# A nanobody against a four-helix bundle protein from Bacteroidota

This site asks a binder to cover a mostly polar, helical surface where lysines lie close to a glutamate. The binder has to accommodate both kinds of charge while drawing its nonpolar contact largely from the carbon stems of polar side chains. The target is a four-helix bundle protein from Bacteroidota, or possibly one domain of it, and the binder is a nanobody.

Target sequence: MTDQTRYKGFKDLQCWQEARILRQQITATAKKFPAEEKYLLQQQMIRAARSVTATIAEGYGRFTYADTRHFFIEARGSVAELLDHLTVAEDDQYLLSEQLTKLEVQCEKVFKLINGYISYLDNQRKGNMPANS

Starting nanobody: QVQLQESGGGLVQPGGSLRLSCAASGSISSFDSLGWYRQDPGKGRELVALIFDDGTTYYAGSVKGRFTISRDNAKNTVYLEMSSLKPEDTAVYYCNAIRDLFSDDNENFWGQGTQVTVSS

In silico complex, binder last:
């Protein structure tokens, strides 16, 4: 490893780790959509997937409970947006049934893990503690 | 190249149980997706159940709560345990495997099928 003090912050969060997996799966899938989707559904899905991980990371880097919680709620919103984009991909028959099912299950997993972290933050609001652990 | 062979089909009365097996000629631990489909004569194949490499499962609404998919990597076998069988479950059941679900090479493998008949 080039650095012995490898960053352990947001990368240790289960919601971020599962969102990274989701991001990789969405990206691989969307890049195979027809060329006419390159700047439409492909771009929209990849942007939303990247927003989930980036917004979690930004929220984790905030100092106050309220700021951190706000960004995690936004990240959850990006997961819901991905679920809607998946219905468009389904309508246009761009996905194998197995791909669609796996992506939906992964979205639900990420959604639940984000909610779990929000609940953790709500339990820590006594004393106005930072979100990171 | 992986070969898939289903077994365990047969005739059963309504309310009965069957266990389908799908034996693979090679390792199943490398597949992203393993599953069961079924087909009535003259109709398309219907997805029944999936199991992914992380152990996550999916069931079609018509079989949820009655069917259970599982895998045994040591035996290279996928199972479908069917209970509370109904006449509408009558079909040819096919095993399916997909090696890389999210890569350029979505190798897709099918068995030859096994008949399940539910009748009184």
């Amino acid at each position: 490893m080039t650095d012995q003090t490898r960053y352990k912050g947001f990368k240790d969060l289960q919601c971020w780790q599962e969102a990274r997996i989701l991001r990789q799966q969405i990206t691989a899938t969307a890049k195979k959509f027809p060329a006419e989707e390159k700047y439409l559904l492909q771009q929209q899905m990849i942007r939303a997937a990247r927003s989930v991980t980036a917004t979690i990371a930004e929220g984790y880097g905030r100092f106050t409970y309220a700021d951190t919680r706000h960004f995690f709620i936004e990240a959850r919103g990006s997961v819901a947006e991905l679920l809607d984009h998946l219905t468009v991909a389904e309508d246009d028959q761009y996905l194998l049934s197995e791909q669609l099912t796996k992506l939906e299950v992964q979205c639900e997993k990420v959604f639940k893990l984000i909610n779990g972290y929000i609940s953790y933050l709500d339990n820590q609001r006594k004393g106005n503690m930072p979100a990171n652990s | 190249q992986v070969q898939l062979q289903e077994s365990g089909g047969g005739l059963v009365q309504p309310g009965g149980s069957l266990r389908l097996s799908c034996a693979a000629s090679g390792s199943i631990s490398s597949f992203d997706s393993l599953g069961w489909y079924r087909q009535d004569p003259g109709k398309g194949r219907e997805l029944v159940a999936l199991i992914f490499d992380d152990g996550t499962t999916y069931y079609a609404g018509s079989v949820k709560g009655r069917f259970t998919i599982s895998r045994d990597n040591a035996k290279n076998t996928v199972y479908l345990e069917m209970s509370s069988l109904k006449p509408e479950d009558t079909a040819v059941y096919y095993c399916n495997a997909i090696r890389d679900l999210f890569s350029d090479d979505n190798e897709n493998f099918w068995g030859q099928g096994t008949q399940v008949t539910v009748s009184s």

All structures and outcomes here are computational predictions, and none has been confirmed by experiment. Residues are numbered sequentially along each chain, without an antibody numbering scheme.

At the start, the nanobody's CDR2 loop lies against the target helix carrying Glu98, Thr101, Lys102 and Val105. Its CDR3 loop meets the same helix and reaches across to the target's Gln25 and Lys32, while framework Tyr37 hydrogen-bonds to the target's Glu98. Each candidate carries one mutation in the current lead, which is initially the starting nanobody.

## Phenylalanine 52 to arginine

Changing phenylalanine 52 to arginine in CDR2 is strongly disfavored by the calculation. The original ring rests against the target's Thr101 and Lys102, whereas the candidate has no reliable placement. Arginine removes an aromatic face and brings positive charge near a lysine, and either could be responsible.

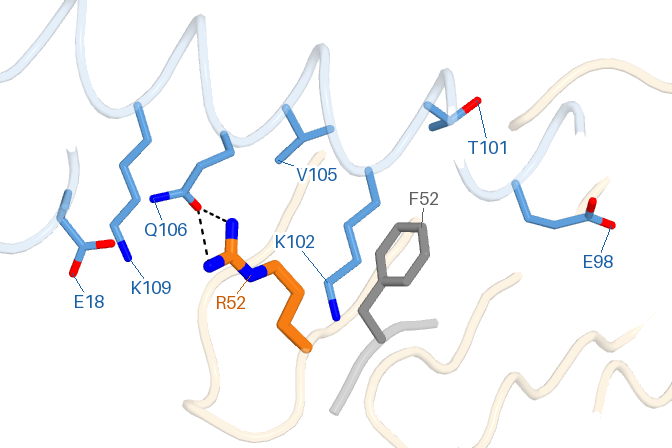
Phenylalanine 52 to arginine near the target's Glu98, Thr101 and Lys102, with the old side chain gray, the new one orange and target residues blue. Throughout, dashed lines are the polar contacts of just the one model drawn; some don't hold up in repeat predictions, and the text doesn't count them.

## Asparagine 106 to tyrosine

Predicted affinity is essentially unchanged by mutating asparagine 106 to tyrosine in CDR3. Asparagine only grazes the target's Lys32 and Gln99. Tyrosine leans on the target's Leu96, but the binder's Ser33 loses contact with the target's Glu98. The gain and loss may cancel, and the starting nanobody remains the current lead.

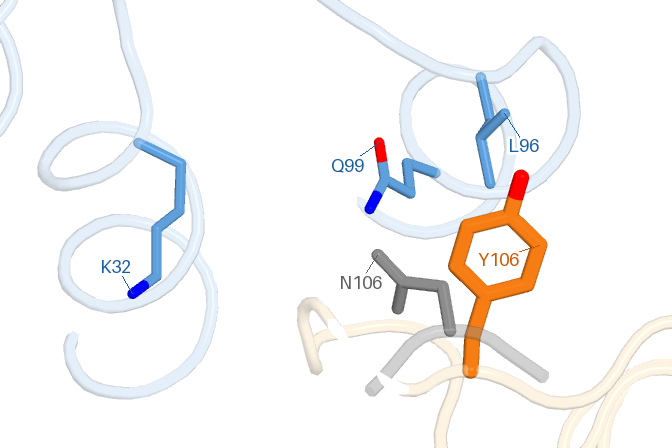
Asparagine 106 to tyrosine, with the target's Lys32, Leu96 and Gln99.

## Phenylalanine 102 to leucine

With phenylalanine 102 to leucine in CDR3, the modelled interaction gets much weaker. The ring sits among the target's Gln25, Gln99, Lys102 and Leu103, spanning two helices. The leucine candidate cannot be positioned with confidence, which suggests that this spot needs the ring's size or flatness as well as its nonpolar character.

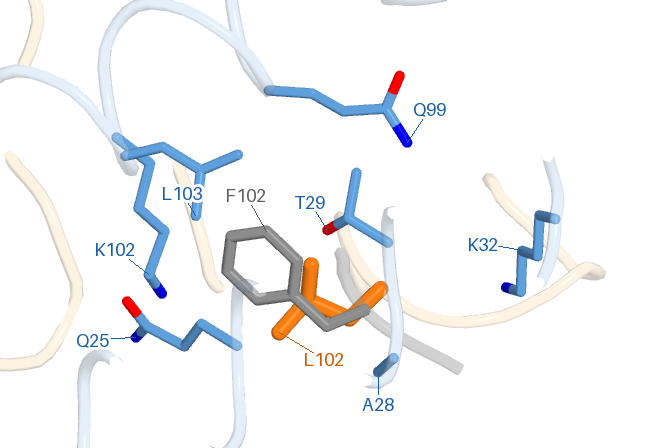
Phenylalanine 102 to leucine, with the target's Gln25, Gln99, Lys102 and Leu103.

## Isoleucine 98 to valine

Shortening isoleucine 98 to valine in CDR3 raises predicted affinity. Both side chains touch the target's Glu98, so the contacts do not explain the gain. Valine keeps the branched shape with one carbon fewer and may fit more easily beside the glutamate. This candidate becomes the current lead.

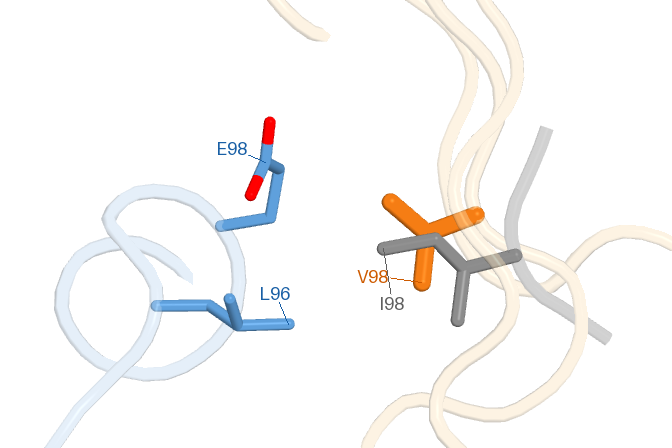
Isoleucine 98 to valine, with the target's Leu96 and Glu98.

## Leucine 101 to isoleucine

The CDR3 mutation leucine 101 to isoleucine is predicted to destabilize the complex severely. Leucine contacts the target's Glu98, Gln99 and Lys102 and makes a backbone hydrogen bond to Gln99. Isoleucine keeps that bond but loses the packing against Gln99.

Further along the loop, the backbone hydrogen bond to the target's Lys32 passes from the binder's Ser103 to its Phe102, and the binder's Asn106 loses a contact it has with the target's Leu96 in the current lead. Branching closer to the backbone apparently disturbs how the loop sits.

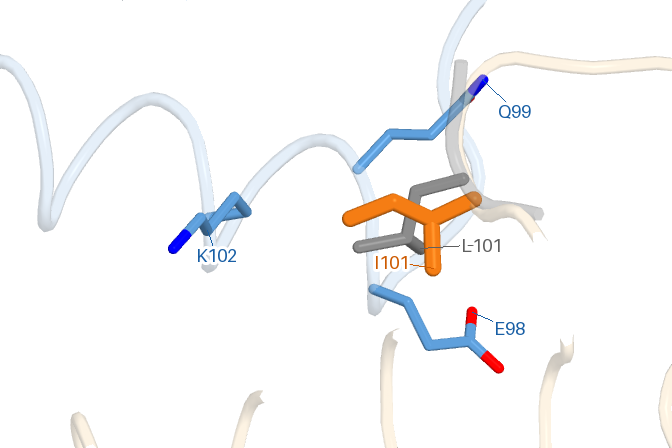
Leucine 101 to isoleucine, with the target's Glu98, Gln99 and Lys102.

## Phenylalanine 52 to alanine

A candidate carrying phenylalanine 52 to alanine is expected to be a far weaker binder. No dependable bound arrangement emerges once the ring against the target's Thr101 and Lys102 is gone. Alanine adds no charge, so losing the ring seems sufficient to do the damage.

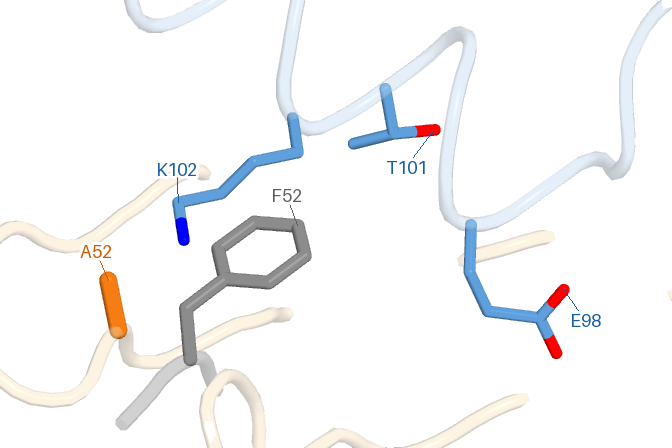
Phenylalanine 52 to alanine, with the target's Glu98, Thr101 and Lys102.

## Phenylalanine 102 to serine

Predicted affinity falls sharply on changing phenylalanine 102 to serine. In the current lead, the ring touches the target's Gln25, Lys102 and Leu103, while the candidate's position is uncertain. Small, polar serine presumably fails to fill the space, in keeping with the leucine result here.

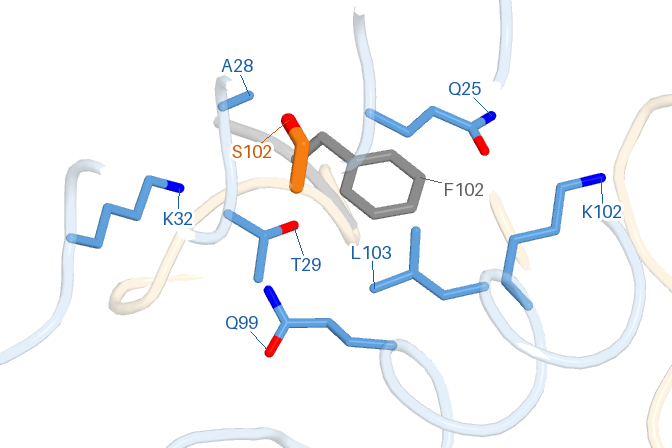
Phenylalanine 102 to serine, laid onto the earlier design's pose, with the target's Gln25, Lys102 and Leu103.

## Threonine 56 to aspartate

Mutating threonine 56 to aspartate in CDR2 makes the modelled interaction much stronger. Threonine contacts only the target's Val105. Aspartate keeps that contact and adds salt bridges to the target's Lys102 and Lys109, which lie on the same helical face on either side of the valine. Gaining charge pairing without giving up packing probably explains the size of the effect. The current lead now carries both Asp56 and Val98.

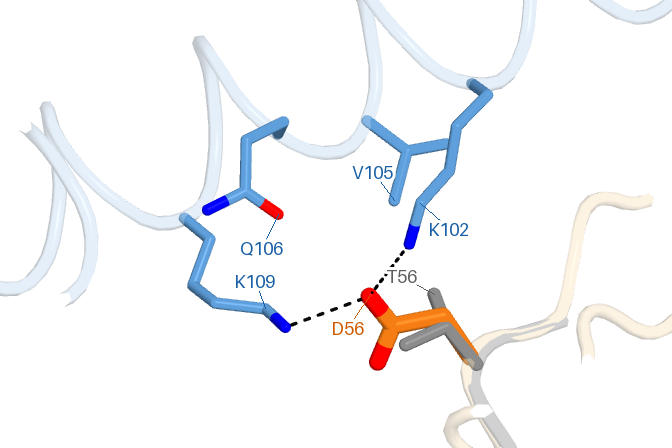
Threonine 56 to aspartate, with the target's Lys102, Val105 and Lys109.

## Leucine 101 to glycine

The calculation heavily disfavors leucine 101 to glycine. The side chain that lies across the target's Glu98, Gln99 and Lys102 disappears, and no trustworthy complex is found. Glycine may also loosen the backbone that bonds to Gln99. Together with isoleucine, it points to a need for leucine's particular shape.

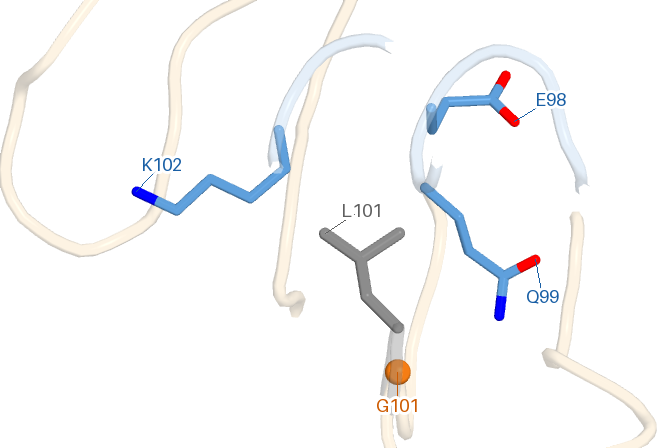
Leucine 101 to glycine, laid onto the earlier design's pose, with the target's Glu98, Gln99 and Lys102.

## Phenylalanine 52 to alanine alongside aspartate 56

Made in the lead that contains Asp56, phenylalanine 52 to alanine again gives far lower predicted affinity. The ring's contacts with the target's Thr101 and Lys102 give way to an unresolved binding mode. The added salt bridges nearby do not appear to compensate for the missing ring.

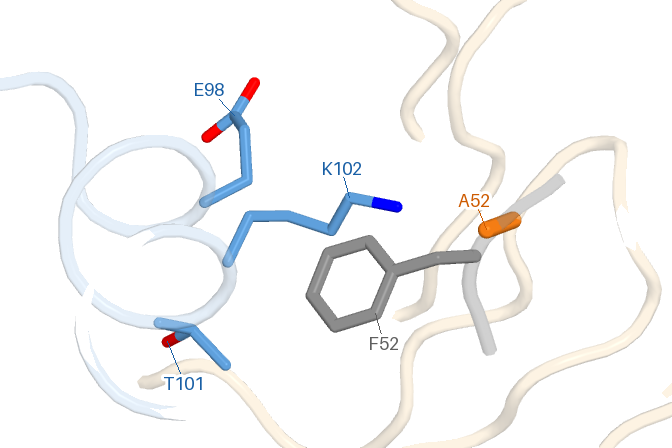
Phenylalanine 52 to alanine, with the target's Glu98, Thr101 and Lys102.

## Phenylalanine 52 to leucine

Swapping phenylalanine 52 to leucine is predicted to destabilize the complex greatly. Leucine retains nonpolar bulk, yet the candidate finds no convincing fit on the target. A branched side chain probably cannot reproduce the flat surface that phenylalanine presents to the target's Thr101 and Lys102.

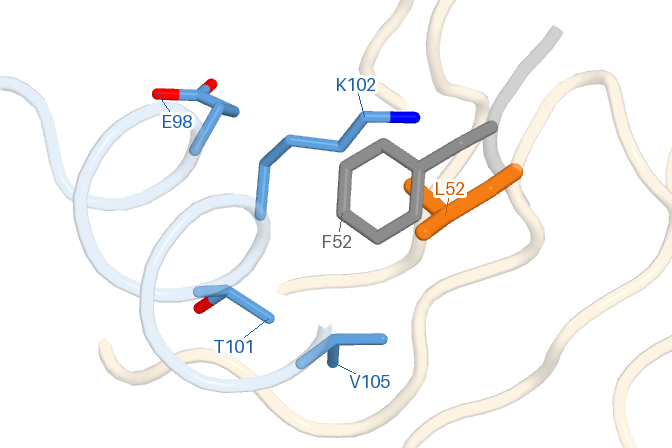
Phenylalanine 52 to leucine, with the target's Thr101, Lys102 and Val105.

## Aspartate 104 to glycine

With aspartate 104 to glycine in CDR3, the modelled interaction stays about as strong. A backbone hydrogen bond replaces the salt bridge to the target's Lys32, and the binder's Phe102 regains contact with the target's Gln99. These gains may offset the lost charge pair, which seems dispensable. The current lead keeps its aspartate.

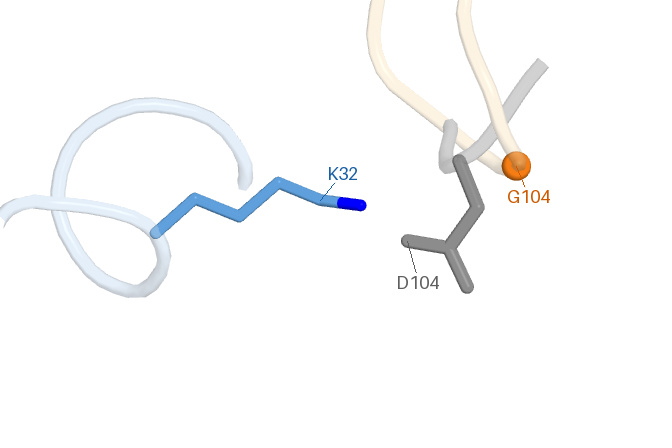
Aspartate 104 to glycine, with the target's Lys32.

## Tyrosine 58 to methionine

Changing tyrosine 58 to methionine in CDR2 yields what is expected to be a much weaker binder. Tyrosine rests on the target's Thr101, but the methionine candidate has no well-defined placement. A flexible chain may be a poor substitute for a rigid ring, although this mutation cannot separate the ring's role from the hydroxyl's.

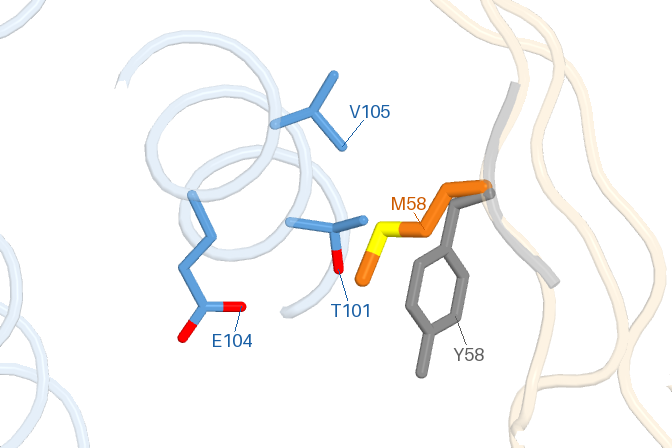
Tyrosine 58 to methionine, laid onto the earlier design's pose, with the target's Thr101, Glu104 and Val105.

## Aspartate 104 to isoleucine

Predicted affinity is lower after mutating aspartate 104 to isoleucine. The salt bridge with the target's Lys32 becomes a simple packing contact. Since glycine is tolerated, lost charge alone is an unlikely explanation. More plausibly, the lysine needs a polar partner, which aspartate supplies through its side chain and glycine through its backbone.

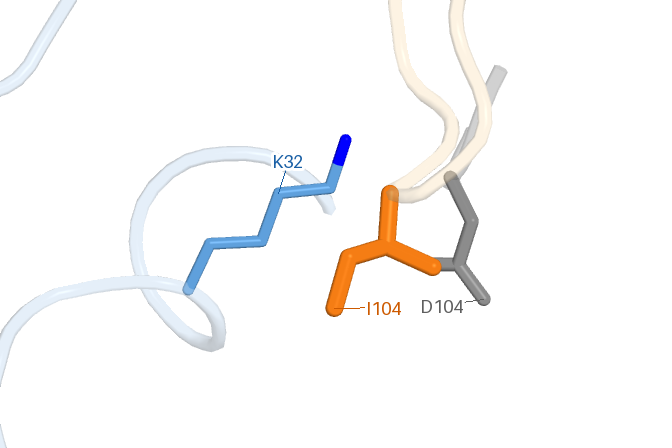
Aspartate 104 to isoleucine, with the target's Lys32.

## Phenylalanine 52 to histidine

The modelled interaction weakens drastically with phenylalanine 52 to histidine. Histidine offers a flat ring in place of the one touching the target's Thr101 and Lys102, but the bound geometry is left in doubt. Its ring is smaller and more polar. Taken with arginine, alanine and leucine, this suggests that size, flatness and nonpolar character are needed together.

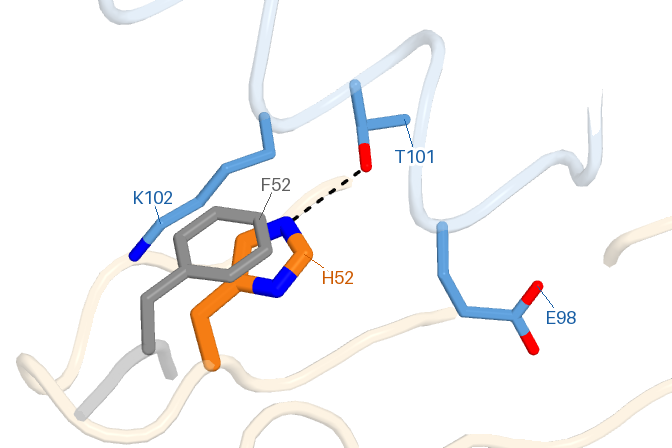
Phenylalanine 52 to histidine, with the target's Glu98, Thr101 and Lys102.

## Valine 98 to glutamate

The mutation valine 98 to glutamate is strongly disfavored by the calculation. The binder's valine touches the target's Glu98, and the candidate cannot be placed reliably. Putting one carboxylate against another in a partly covered spot would likely bring both repulsion and a cost for shedding water.

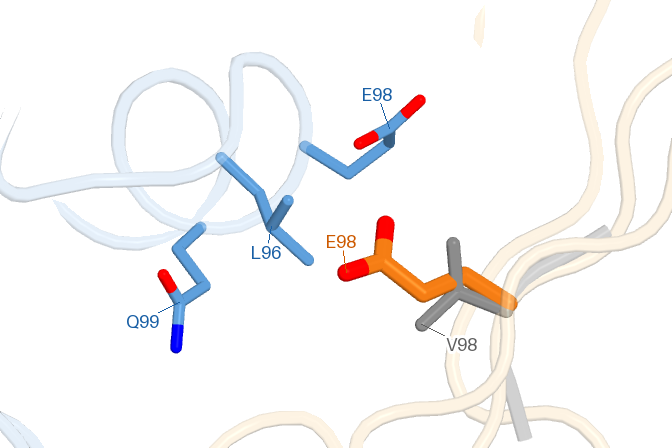
Valine 98 to glutamate, laid onto the earlier design's pose, with the target's Leu96, Glu98 and Gln99.

## The resulting design and what the target wants

The best design overall combines isoleucine 98 to valine with threonine 56 to aspartate. Its predicted affinity is far higher than that of the starting nanobody, and its interface is modelled with moderate confidence.

Final nanobody: QVQLQESGGGLVQPGGSLRLSCAASGSISSFDSLGWYRQDPGKGRELVALIFDDGDTYYAGSVKGRFTISRDNAKNTVYLEMSSLKPEDTAVYYCNAVRDLFSDDNENFWGQGTQVTVSS

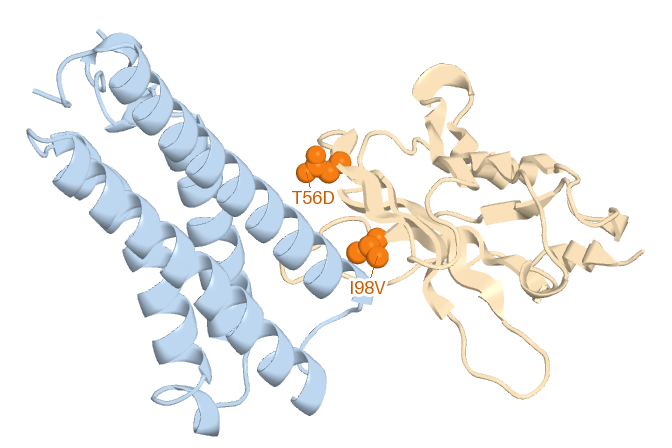
The whole final complex, with the target pale blue, the binder pale orange and the side chains that differ from the start as orange spheres.

The predictions favor acidic CDR2 residues facing the target's Lys102 and Lys109, both of which pair with the binder's Asp54 and Asp56 in the final model. They also favor keeping the binder's Phe52 and Tyr58 over the target's Thr101, its Phe102 between the helices, and its Leu101 against the target's Gln99. Every replacement tried at these aromatic and leucine positions sharply lowers predicted affinity, even the conservative ones.

Beside the target's Glu98, the calculations prefer a small nonpolar residue, valine, at binder position 98. The binder's Tyr37 and Leu50 also contact this glutamate but are untested. There is more latitude at binder position 106, which accepts asparagine or tyrosine, and at 104, which accepts aspartate or glycine.

The choices the predictions argue against are an acid facing the target's Glu98, a bulky nonpolar residue at binder position 104 beside the target's Lys32, and smaller, more flexible or differently branched substitutes at binder positions 52, 58, 101 and 102.